A protein surface built largely from loops, with acidic, basic and aromatic side chains lying close together, poses an awkward chemical problem. A binder has to cover the nonpolar patches while compensating each polar group for the water it displaces. An antibody Fv faced such a surface on the protein with UniProt accession Q39962. All structures and binding outcomes described here were predicted by computation, and none came from an assay.

Target sequence: DPTDGFTEVPLTEDNFVIQKPYDKPLNDRYSYKNGIRRLWVYENDKPFKVGSPTRPRTEIRIKGHDYSSGVWQFEGQVHVPEGTSGVTVMQVFGAVNKATALQLRVYNGDLKSYKSNSVATDIYNKWLRVNVIHKVGKGEITVFINGQQKLVVNDDGPAEHYFKCGVYAAPDGSSNYMESRWKNIKLYKSDNK

Starting antibody: VH: QVQLVQSGAEVKKPGASVKVSCKASGHTFTEYWYMAWVRQAPGQGLEWMGLIYPSSGSTWYAQKFQGRVTMTRDTSTSTVYMELSSLRSEDTAVYYCARGYYEEEMDYWGQGTLVTVSS VL: EIVLTQSPDFQSVTPKEKVTITCQASQSIGDFLLWYQQKPDQSPKLLIKYAEESYKGVPSRFSGSGSGTDFTLTINSLEAEDAATYYCQQYDYYPDLTFGGGTKVEIK

In silico complex, binder last:
Amino acid sequence: DPTDGFTEVPLTEDNFVIQKPYDKPLNDRYSYKNGIRRLWVYENDKPFKVGSPTRPRTEIRIKGHDYSSGVWQFEGQVHVPEGTSGVTVMQVFGAVNKATALQLRVYNGDLKSYKSNSVATDIYNKWLRVNVIHKVGKGEITVFINGQQKLVVNDDGPAEHYFKCGVYAAPDGSSNYMESRWKNIKLYKSDNK
Amino acid sequence: QVQLVQSGAEVKKPGASVKVSCKASGHTFTEYWYMAWVRQAPGQGLEWMGLIYPSSGSTWYAQKFQGRVTMTRDTSTSTVYMELSSLRSEDTAVYYCARGYYEEEMDYWGQGTLVTVSS
Amino acid sequence: EIVLTQSPDFQSVTPKEKVTITCQASQSIGDFLLWYQQKPDQSPKLLIKYAEESYKGVPSRFSGSGSGTDFTLTINSLEAEDAATYYCQQYDYYPDLTFGGGTKVEIK
């Protein structure tokens, strides 16, 4: 199991900061009911910040545990309804040559690393368990789907890092409506013993 | 690692223009990085001037400098430029460039360029 | 435009004593506040991001607190190398990512 050897880092609602179109109240793009966080955005929505050239998003930014060393793990379960495409649903922020070390994107029911390496197929309308382990000292990120290792990539150098999940319209084009649902979001750290 | 290297000090007369360069090494221009310009007059605080997104060339200028400042870039050399026109004595300052990601902190700063405006 | 008002403008502090610096925004900026340290003839160095989160390599004696309009930088036990000018900056509202006026801290 990908969580073997890790210690859970407790999260409270204060750690779940929602980045959303700047002109929308929170409940117009986000809900949290029965343990399920629903995040959605439209292609024509405003960016997160006034004046930003970035694409629309509704994402959870995990606050309070930014890291630049050690071994860290994101865990969560994601459900993507059919019709959502061209969208980032999970990311590891921070790199030398680009904003992120990893983006997991959905294209026509396939989960990919950016636009390239397939991580899972036929993902619509079901829950997937996602685990992402970042070994900063090795510059290495490993992705697990339903407990099985699917991808190992390099993190593109040293930075301040944090995890995000939700929906973020991809630069190469997106569906008109984008939604992901998340539950059981957890953060883990491996002890440096 | 990322390094921002600015052009050397300049002495200008009132009414002239100055163009300061900031060369990035150790990273490439992407759609999400911006380059900011911040100045500091002698003995004074930091003053925001504006930013450029080098990938697109889009710019945003602080209201105080609108009409006098122009920011440009050369993607082939990973260099941004800040030009300030109609110089006055109060424009004497150290001019810094700094890199940031969209909606994030500025993580790297240039060494600063002293511009002295005197008759 | 968001105006950031820092207090005090200047402090002279005995080594090992606590330093408190405040920054007040003219309107809410959520948690999007940065704290910088600047020593003479140097570029600013980031200390605190997101109002409360230490940047990499920053000594634990530096801490930030606050949200909305009222923010505080604290140095719990002042060291000689902490003599510097400290600035807050908001990064919630583009295009004016404005700075506070600064607080100069000297060793008494």
């Amino acid at each position: 199991d990908p969580t073997d050897g890790f210690t859970e880092v407790p999260l409270t609602e204060d750690n779940f900061v929602i980045q959303k179109p700047y002109d929308k109240p929170l409940n117009d793009r986000y809900s949290y009911k029965n343990g399920i966080r629903r995040l959605w955005v439209y292609e024509n929505d405003k960016p997160f910040k006034v004046g930003s050239p970035t694409r629309p998003r509704t994402e959870i930014r995990i606050k309070g545990h930014d890291y630049s060393s050690g071994v860290w793990q994101f865990e969560g379960q994601v459900h993507v309804p059919e019709g959502t495409s061209g969208v980032t649903v999970m990311q590891v922020f921070g790199a030398v040559n680009k904003a992120t070390a990893l983006q997991l994107r959905v294209y026509n029911g396939d989960l990919k690393s950016y636009k390239s390496n397939s991580v899972a197929t036929d993902i619509y309308n079901k829950w997937l368990r996602v685990n992402v382990i970042h070994k900063v000292g090795k510059g290495e990120i490993t992705v697990f789907i339903n407990g099985q290792q699917k991808l190992v990539v390099n993190d593109d150098g040293p930075a301040e890092h944090y995890f995000k999940c939700g929906v973020y319209a991809a630069p190469d084009g997106s569906s008109n409506y984008m939604e992901s649902r998340w539950k059981n979001i957890k953060l883990y750290k491996s002890d440096n013993k | 690692q990322v390094q921002l290297v600015q052009s050397g000090a300049e002495v200008k007369k009132p009414g002239a223009s100055v163009k300061v360069s900031c060369k990035a090494s150790g990273h490439t221009f992407t759609e999400y990085w911006y380059m900011a310009w911040v100045r500091q007059a002698p003995g004074q605080g930091l003053e925001w001037m504006g930013l450029i997104y080098p990938s697109s060339g889009s710019t945003w200028y602080a209201q105080k400098f609108q009409g006098r400042v122009t920011m440009t870039r050369d993607t082939s050399t990973s260099t941004v430029y800040m030009e300030l026109s109609s110089l006055r004595s109060e424009d004497t300052a150290v001019y810094y460039c700094a890199r940031g990601y969209y909606e994030e902190e500025m993580d790297y700063w240039g060494q600063g360029t002293l511009v002295t405006v005197s008759s | 435009e968001i105006v950031l008002t820092q207090s005090p403008d200047f402090q002279s502090v005995t080594p090992k004593e606590k330093v408190t610096i405040t920054c007040q925004a003219s309107q809410s900026i959520g948690d999007f506040l940065l704290w910088y340290q600047q020593k003479p003839d140097q570029s600013p160095k980031l200390l605190i991001k997101y109002a409360e989160e230490s940047y990499k390599g920053v000594p634990s004696r530096f801490s930030g607190s606050g949200s909305g309009t009222d923010f505080t930088l604290t140095i719990n036990s002042l060291e000689a190398e902490d003599a510097a000018t400290y600035y807050c900056q908001q990064y919630d509202y583009y295009p004016d990512l404005t700075f506070g006026g600064g607080t100069k801290v000297e060793i008494k």

Residues are numbered sequentially along each chain, not by an antibody convention. In the starting model, heavy CDR-H3 reached from target Phe48 and Arg57 across to target Phe93 and Tyr162, while the light chain met a charged stretch that included target Lys63, Asp66 and Glu160. Each trial made one mutation in the baseline, meaning the best design up to that point.

Trial 1 made heavy E103L in CDR-H3, which was predicted to hinder binding. Heavy Glu103 had formed a salt bridge with target Arg57, hydrogen-bonded to target Ser52 and Thr54, and rested against target Phe48 and Lys49. Leucine is similar in size but can make none of those polar bonds, a likely reason for the loss. The variant could not be placed reliably on the target, so its contacts were unknown.

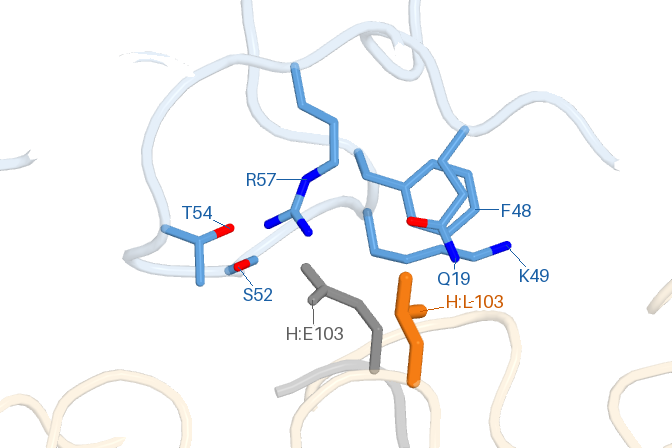
Heavy E103L is shown near target Phe48, Ser52, Thr54 and Arg57, with the old side chain gray, the new one orange and target residues blue. Dashes in these pictures mark polar contacts in a single prediction; some don't hold up in repeat predictions, and the text doesn't count them.

In trial 2, light K49R bound worse than the baseline in the prediction. Light Lys49, a framework residue, had made salt bridges with target Asp66 and Glu160 while lying close to the positive charge of target Arg61. Arginine kept the charge, but its broader tip may have suited this mixed neighborhood less well. There was no dependable model of the complex against which to check that idea.

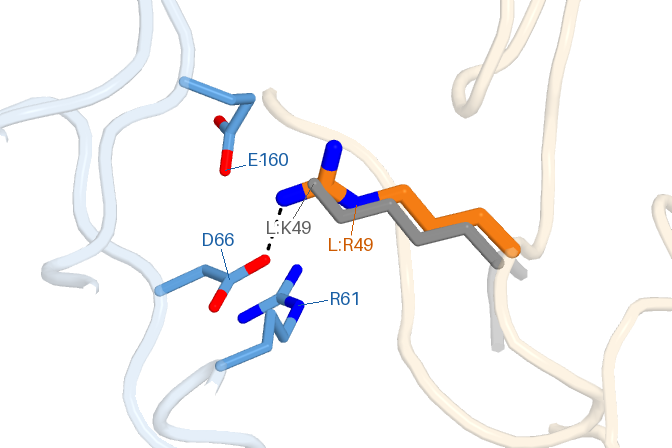
Light K49R is shown with target Arg61, Asp66 and Glu160.

According to the prediction in trial 3, heavy E105W made the antibody better at holding the target. Heavy Glu105, in CDR-H3, had made no consistent contact, whereas tryptophan lay against target Phe93, Glu160 and Tyr162. Heavy Glu103 also gained packing against target Ser52 and Thr54. The large indole ring probably helped by covering aromatic surface, and removing a negative charge near target Glu160 may have contributed. This variant became the baseline.

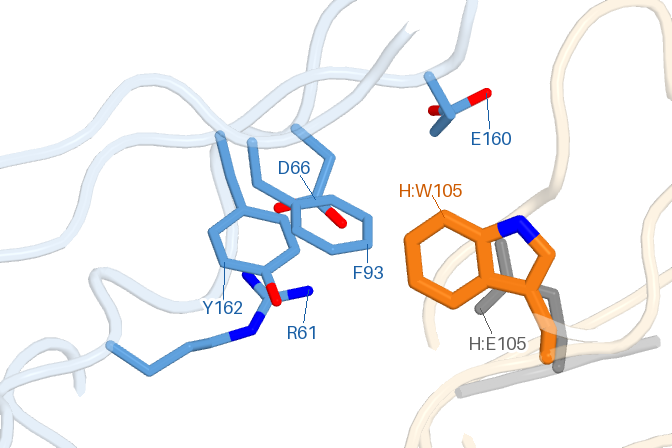
Heavy E105W is shown with target Phe93, Glu160 and Tyr162.

Trial 4 introduced heavy H27E in CDR-H1, and its computed binding trailed that of the baseline. Histidine had no regular partner on the target, while glutamate touched target Val96. Other contacts shifted both ways: heavy Trp33 met target Lys98, but heavy Glu103 lost its packing against target Ser52 and Thr54. A carboxylate gains little from a nonpolar valine, so the added contact may have cost more than it returned. Histidine stayed.

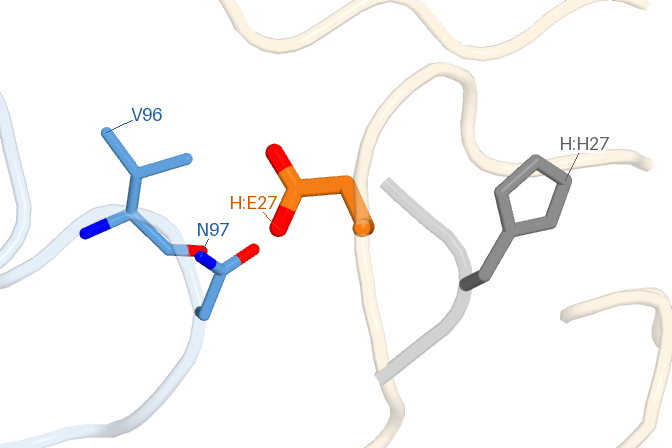
Heavy H27E is shown beside target Val96 and Asn97.

For this antibody, heavy E103M in trial 5 greatly hindered predicted binding. Methionine is flexible enough to follow the path of a glutamate, but it cannot pair with the charge of target Arg57 and is a poor hydrogen-bond partner for target Ser52 and Thr54. As with leucine, no trustworthy bound arrangement emerged. Both results suggested that filling this space was not enough.

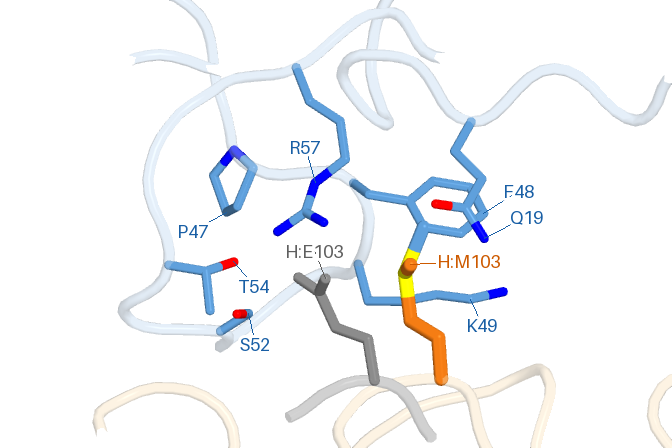
Heavy E103M is shown among target Phe48, Lys49, Ser52, Thr54 and Arg57.

Against the baseline, light K49Q in trial 6 was expected to bind far worse. Neutral glutamine would have relieved any repulsion from target Arg61, but it also gave up the salt bridge from light Lys49 to target Asp66. Its own contacts were too uncertain to describe. Taken with the arginine result, this implied that both the charge and the slender shape of lysine mattered.

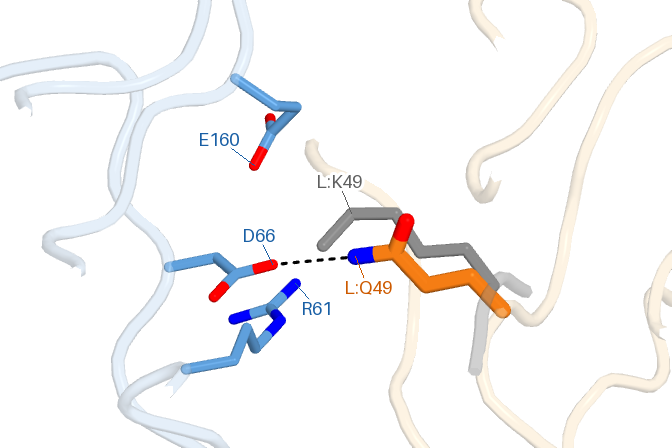
Light K49Q is shown near target Arg61, Asp66 and Glu160.

In trial 7, heavy H27Y made the modelled antibody far better at holding the target. Where histidine had lacked a lasting contact, tyrosine only grazed target Val96 and Asn97, too little to explain so large a gain. Elsewhere, heavy Trp33 settled against target Asn97 and Lys98, and heavy Tyr53 hydrogen-bonded to the backbone of target Gly51, although heavy Glu104 lost its packing against target Tyr162. Tyrosine may have acted indirectly, by shaping CDR-H1 or changing how the antibody sat. It joined heavy E105W in the baseline.

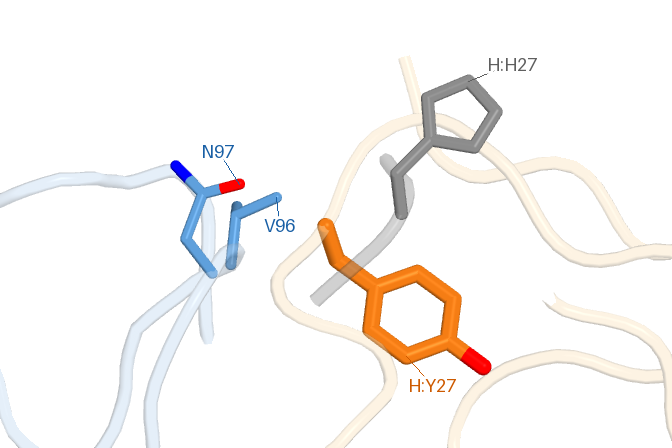
Heavy H27Y is shown beside target Val96 and Asn97, with the old binder laid onto the new pose.

Predicted binding by the light E53T variant of trial 8 resembled that of the baseline. In CDR-L2, light Glu53 had hydrogen-bonded to the backbone of target Gly64 and Asp66, at the price of sitting near the negative side chain of that aspartate. Threonine simply leaned on target Asp66. The lost bonds and the relieved repulsion may have cancelled, and glutamate was retained.

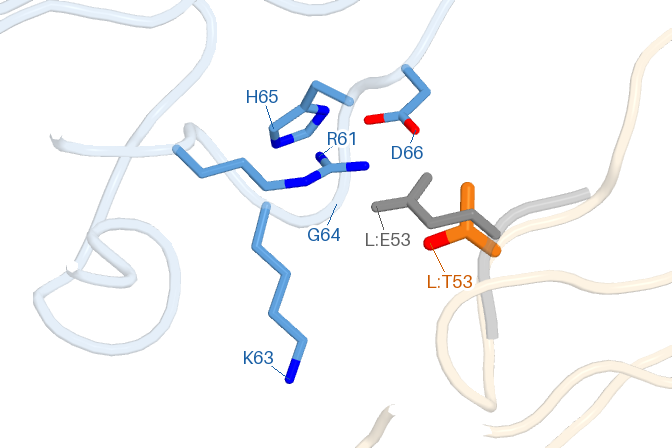
Light E53T is shown with target Gly64, His65 and Asp66.

Trial 9 made light K56F, also in CDR-L2, which was computed to be neutral for binding. Light Lys56 had touched target Ser68 and used its backbone to hydrogen-bond to target Glu160. Phenylalanine preserved both interactions and added packing against that glutamate, while heavy-chain contacts were both gained and lost. The extra packing brought no evident net benefit, and the baseline stood.

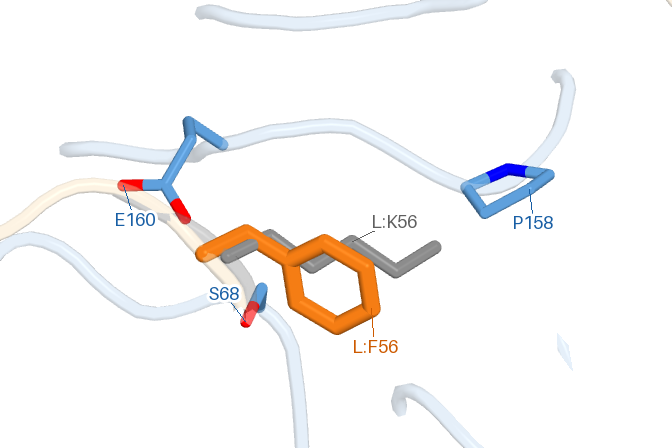
Light K56F is shown with target Ser68, Pro158 and Glu160.

In trial 10, light K56Q was predicted to bind about as well as the baseline. Like lysine, glutamine touched target Ser68 and kept the backbone hydrogen bond to target Glu160. A bond made by the main chain can survive many changes of side chain, which probably accounted for the tolerance here. The mutation was not carried forward.

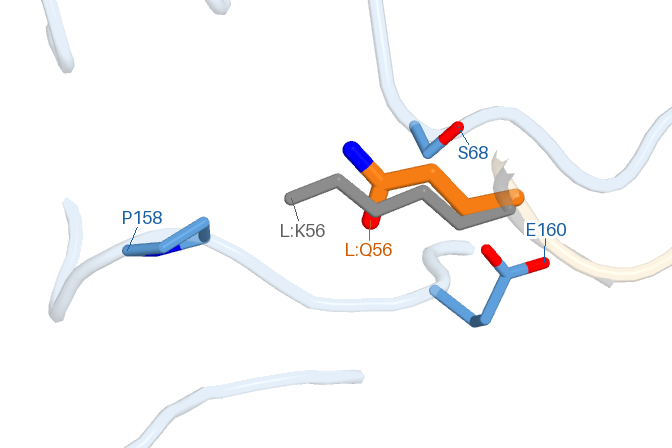
Light K56Q is shown near target Ser68, Pro158 and Glu160.

By the prediction in trial 11, light K56R made the antibody slightly better at holding the target. Arginine kept the contact with target Ser68 and the backbone bond to target Glu160, and it also lay against that glutamate. Phenylalanine had done the same without benefit, so the small gain may have come from combining this contact with a positive charge, although no salt bridge appeared. The mutation entered the baseline.

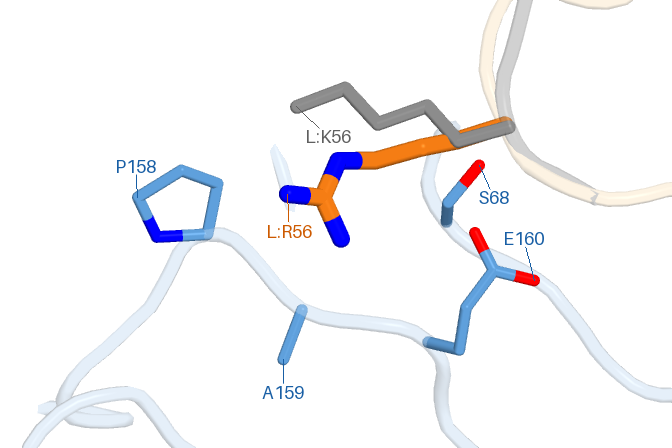
Light K56R is shown with target Ser68, Pro158, Ala159 and Glu160.

Trial 12 made heavy R99Y in CDR-H3, and modelled binding fell far behind that of the baseline. Heavy Arg99 had hydrogen-bonded to the backbone of target Val96, a residue that tyrosine merely brushed. Heavy Trp33 also lost its hydrogen bond and packing with target Asn97, and new contacts, such as heavy Val2 against target Val96, did not compensate. Arginine, a long hydrogen-bond donor, probably helped to secure this target loop, and it was kept.

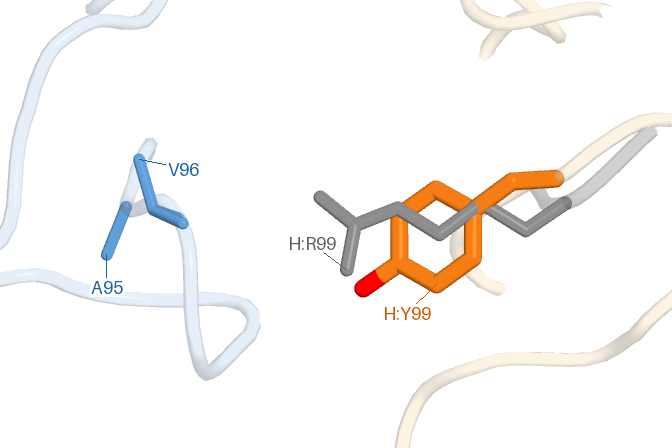
Heavy R99Y is shown beside target Ala95 and Val96.

Heavy Y27S, in trial 13, severely hindered predicted binding. Serine skimmed target Val96 and Asn97 much as tyrosine had, so direct contacts did not explain the drop. However, heavy Trp33 lost its hold on target Asn97 and Lys98, including the packing that had arrived with heavy Tyr27. This fitted the inference that the large ring supported the arrangement of CDR-H1 better than histidine, glutamate or serine could. Tyrosine remained.

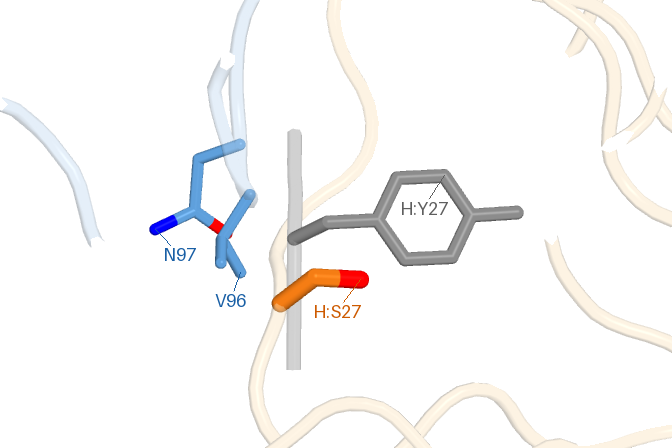
Heavy Y27S is shown near target Val96 and Asn97.

Compared with the baseline, heavy E103F in trial 14 was computed to bind far worse. The ring lay against target Phe48, Lys49 and Arg57, but the glutamate's salt bridge to that arginine and its hydrogen bonds to target Ser52 and Thr54 were gone. Aromatic and cationic neighbors can be good company for phenylalanine. Here, as with leucine and methionine, a nonpolar side chain apparently could not replace the polar network, and the mutation was dropped.

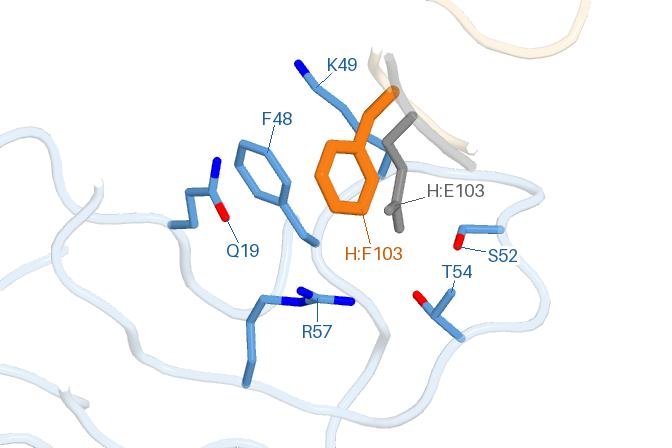
Heavy E103F is shown among target Phe48, Lys49, Ser52, Thr54 and Arg57.

The best design overall carried heavy H27Y, heavy E105W and light K56R. It was predicted to bind far better than the starting antibody, and its interface was modelled with confidence.

Final antibody: VH: QVQLVQSGAEVKKPGASVKVSCKASGYTFTEYWYMAWVRQAPGQGLEWMGLIYPSSGSTWYAQKFQGRVTMTRDTSTSTVYMELSSLRSEDTAVYYCARGYYEEWMDYWGQGTLVTVSS VL: EIVLTQSPDFQSVTPKEKVTITCQASQSIGDFLLWYQQKPDQSPKLLIKYAEESYRGVPSRFSGSGSGTDFTLTINSLEAEDAATYYCQQYDYYPDLTFGGGTKVEIK

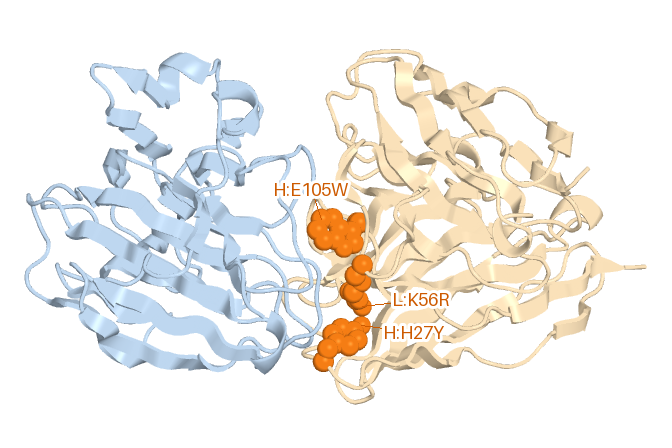
The whole final complex is shown with the target pale blue, the antibody pale orange and the side chains that differ from the start as orange spheres.

The predictions favored a binder that combined well-placed polar anchors with aromatic packing. The anchors were a glutamate at heavy 103 for target Ser52, Thr54 and Arg57, a lysine at light 49 for target Asp66 and Glu160, and an arginine at heavy 99 for the backbone of target Val96. Tryptophan was favored at heavy 105, against target Phe93 and Tyr162, and tyrosine at heavy 27, probably as support for CDR-H1. Light 53 accepted either glutamate or threonine, and light 56 was tolerant, with a slight preference for arginine. The changes to avoid, on these predictions, were nonpolar side chains at heavy 103, glutamine or even arginine at light 49, tyrosine at heavy 99, and a small or acidic residue at heavy 27.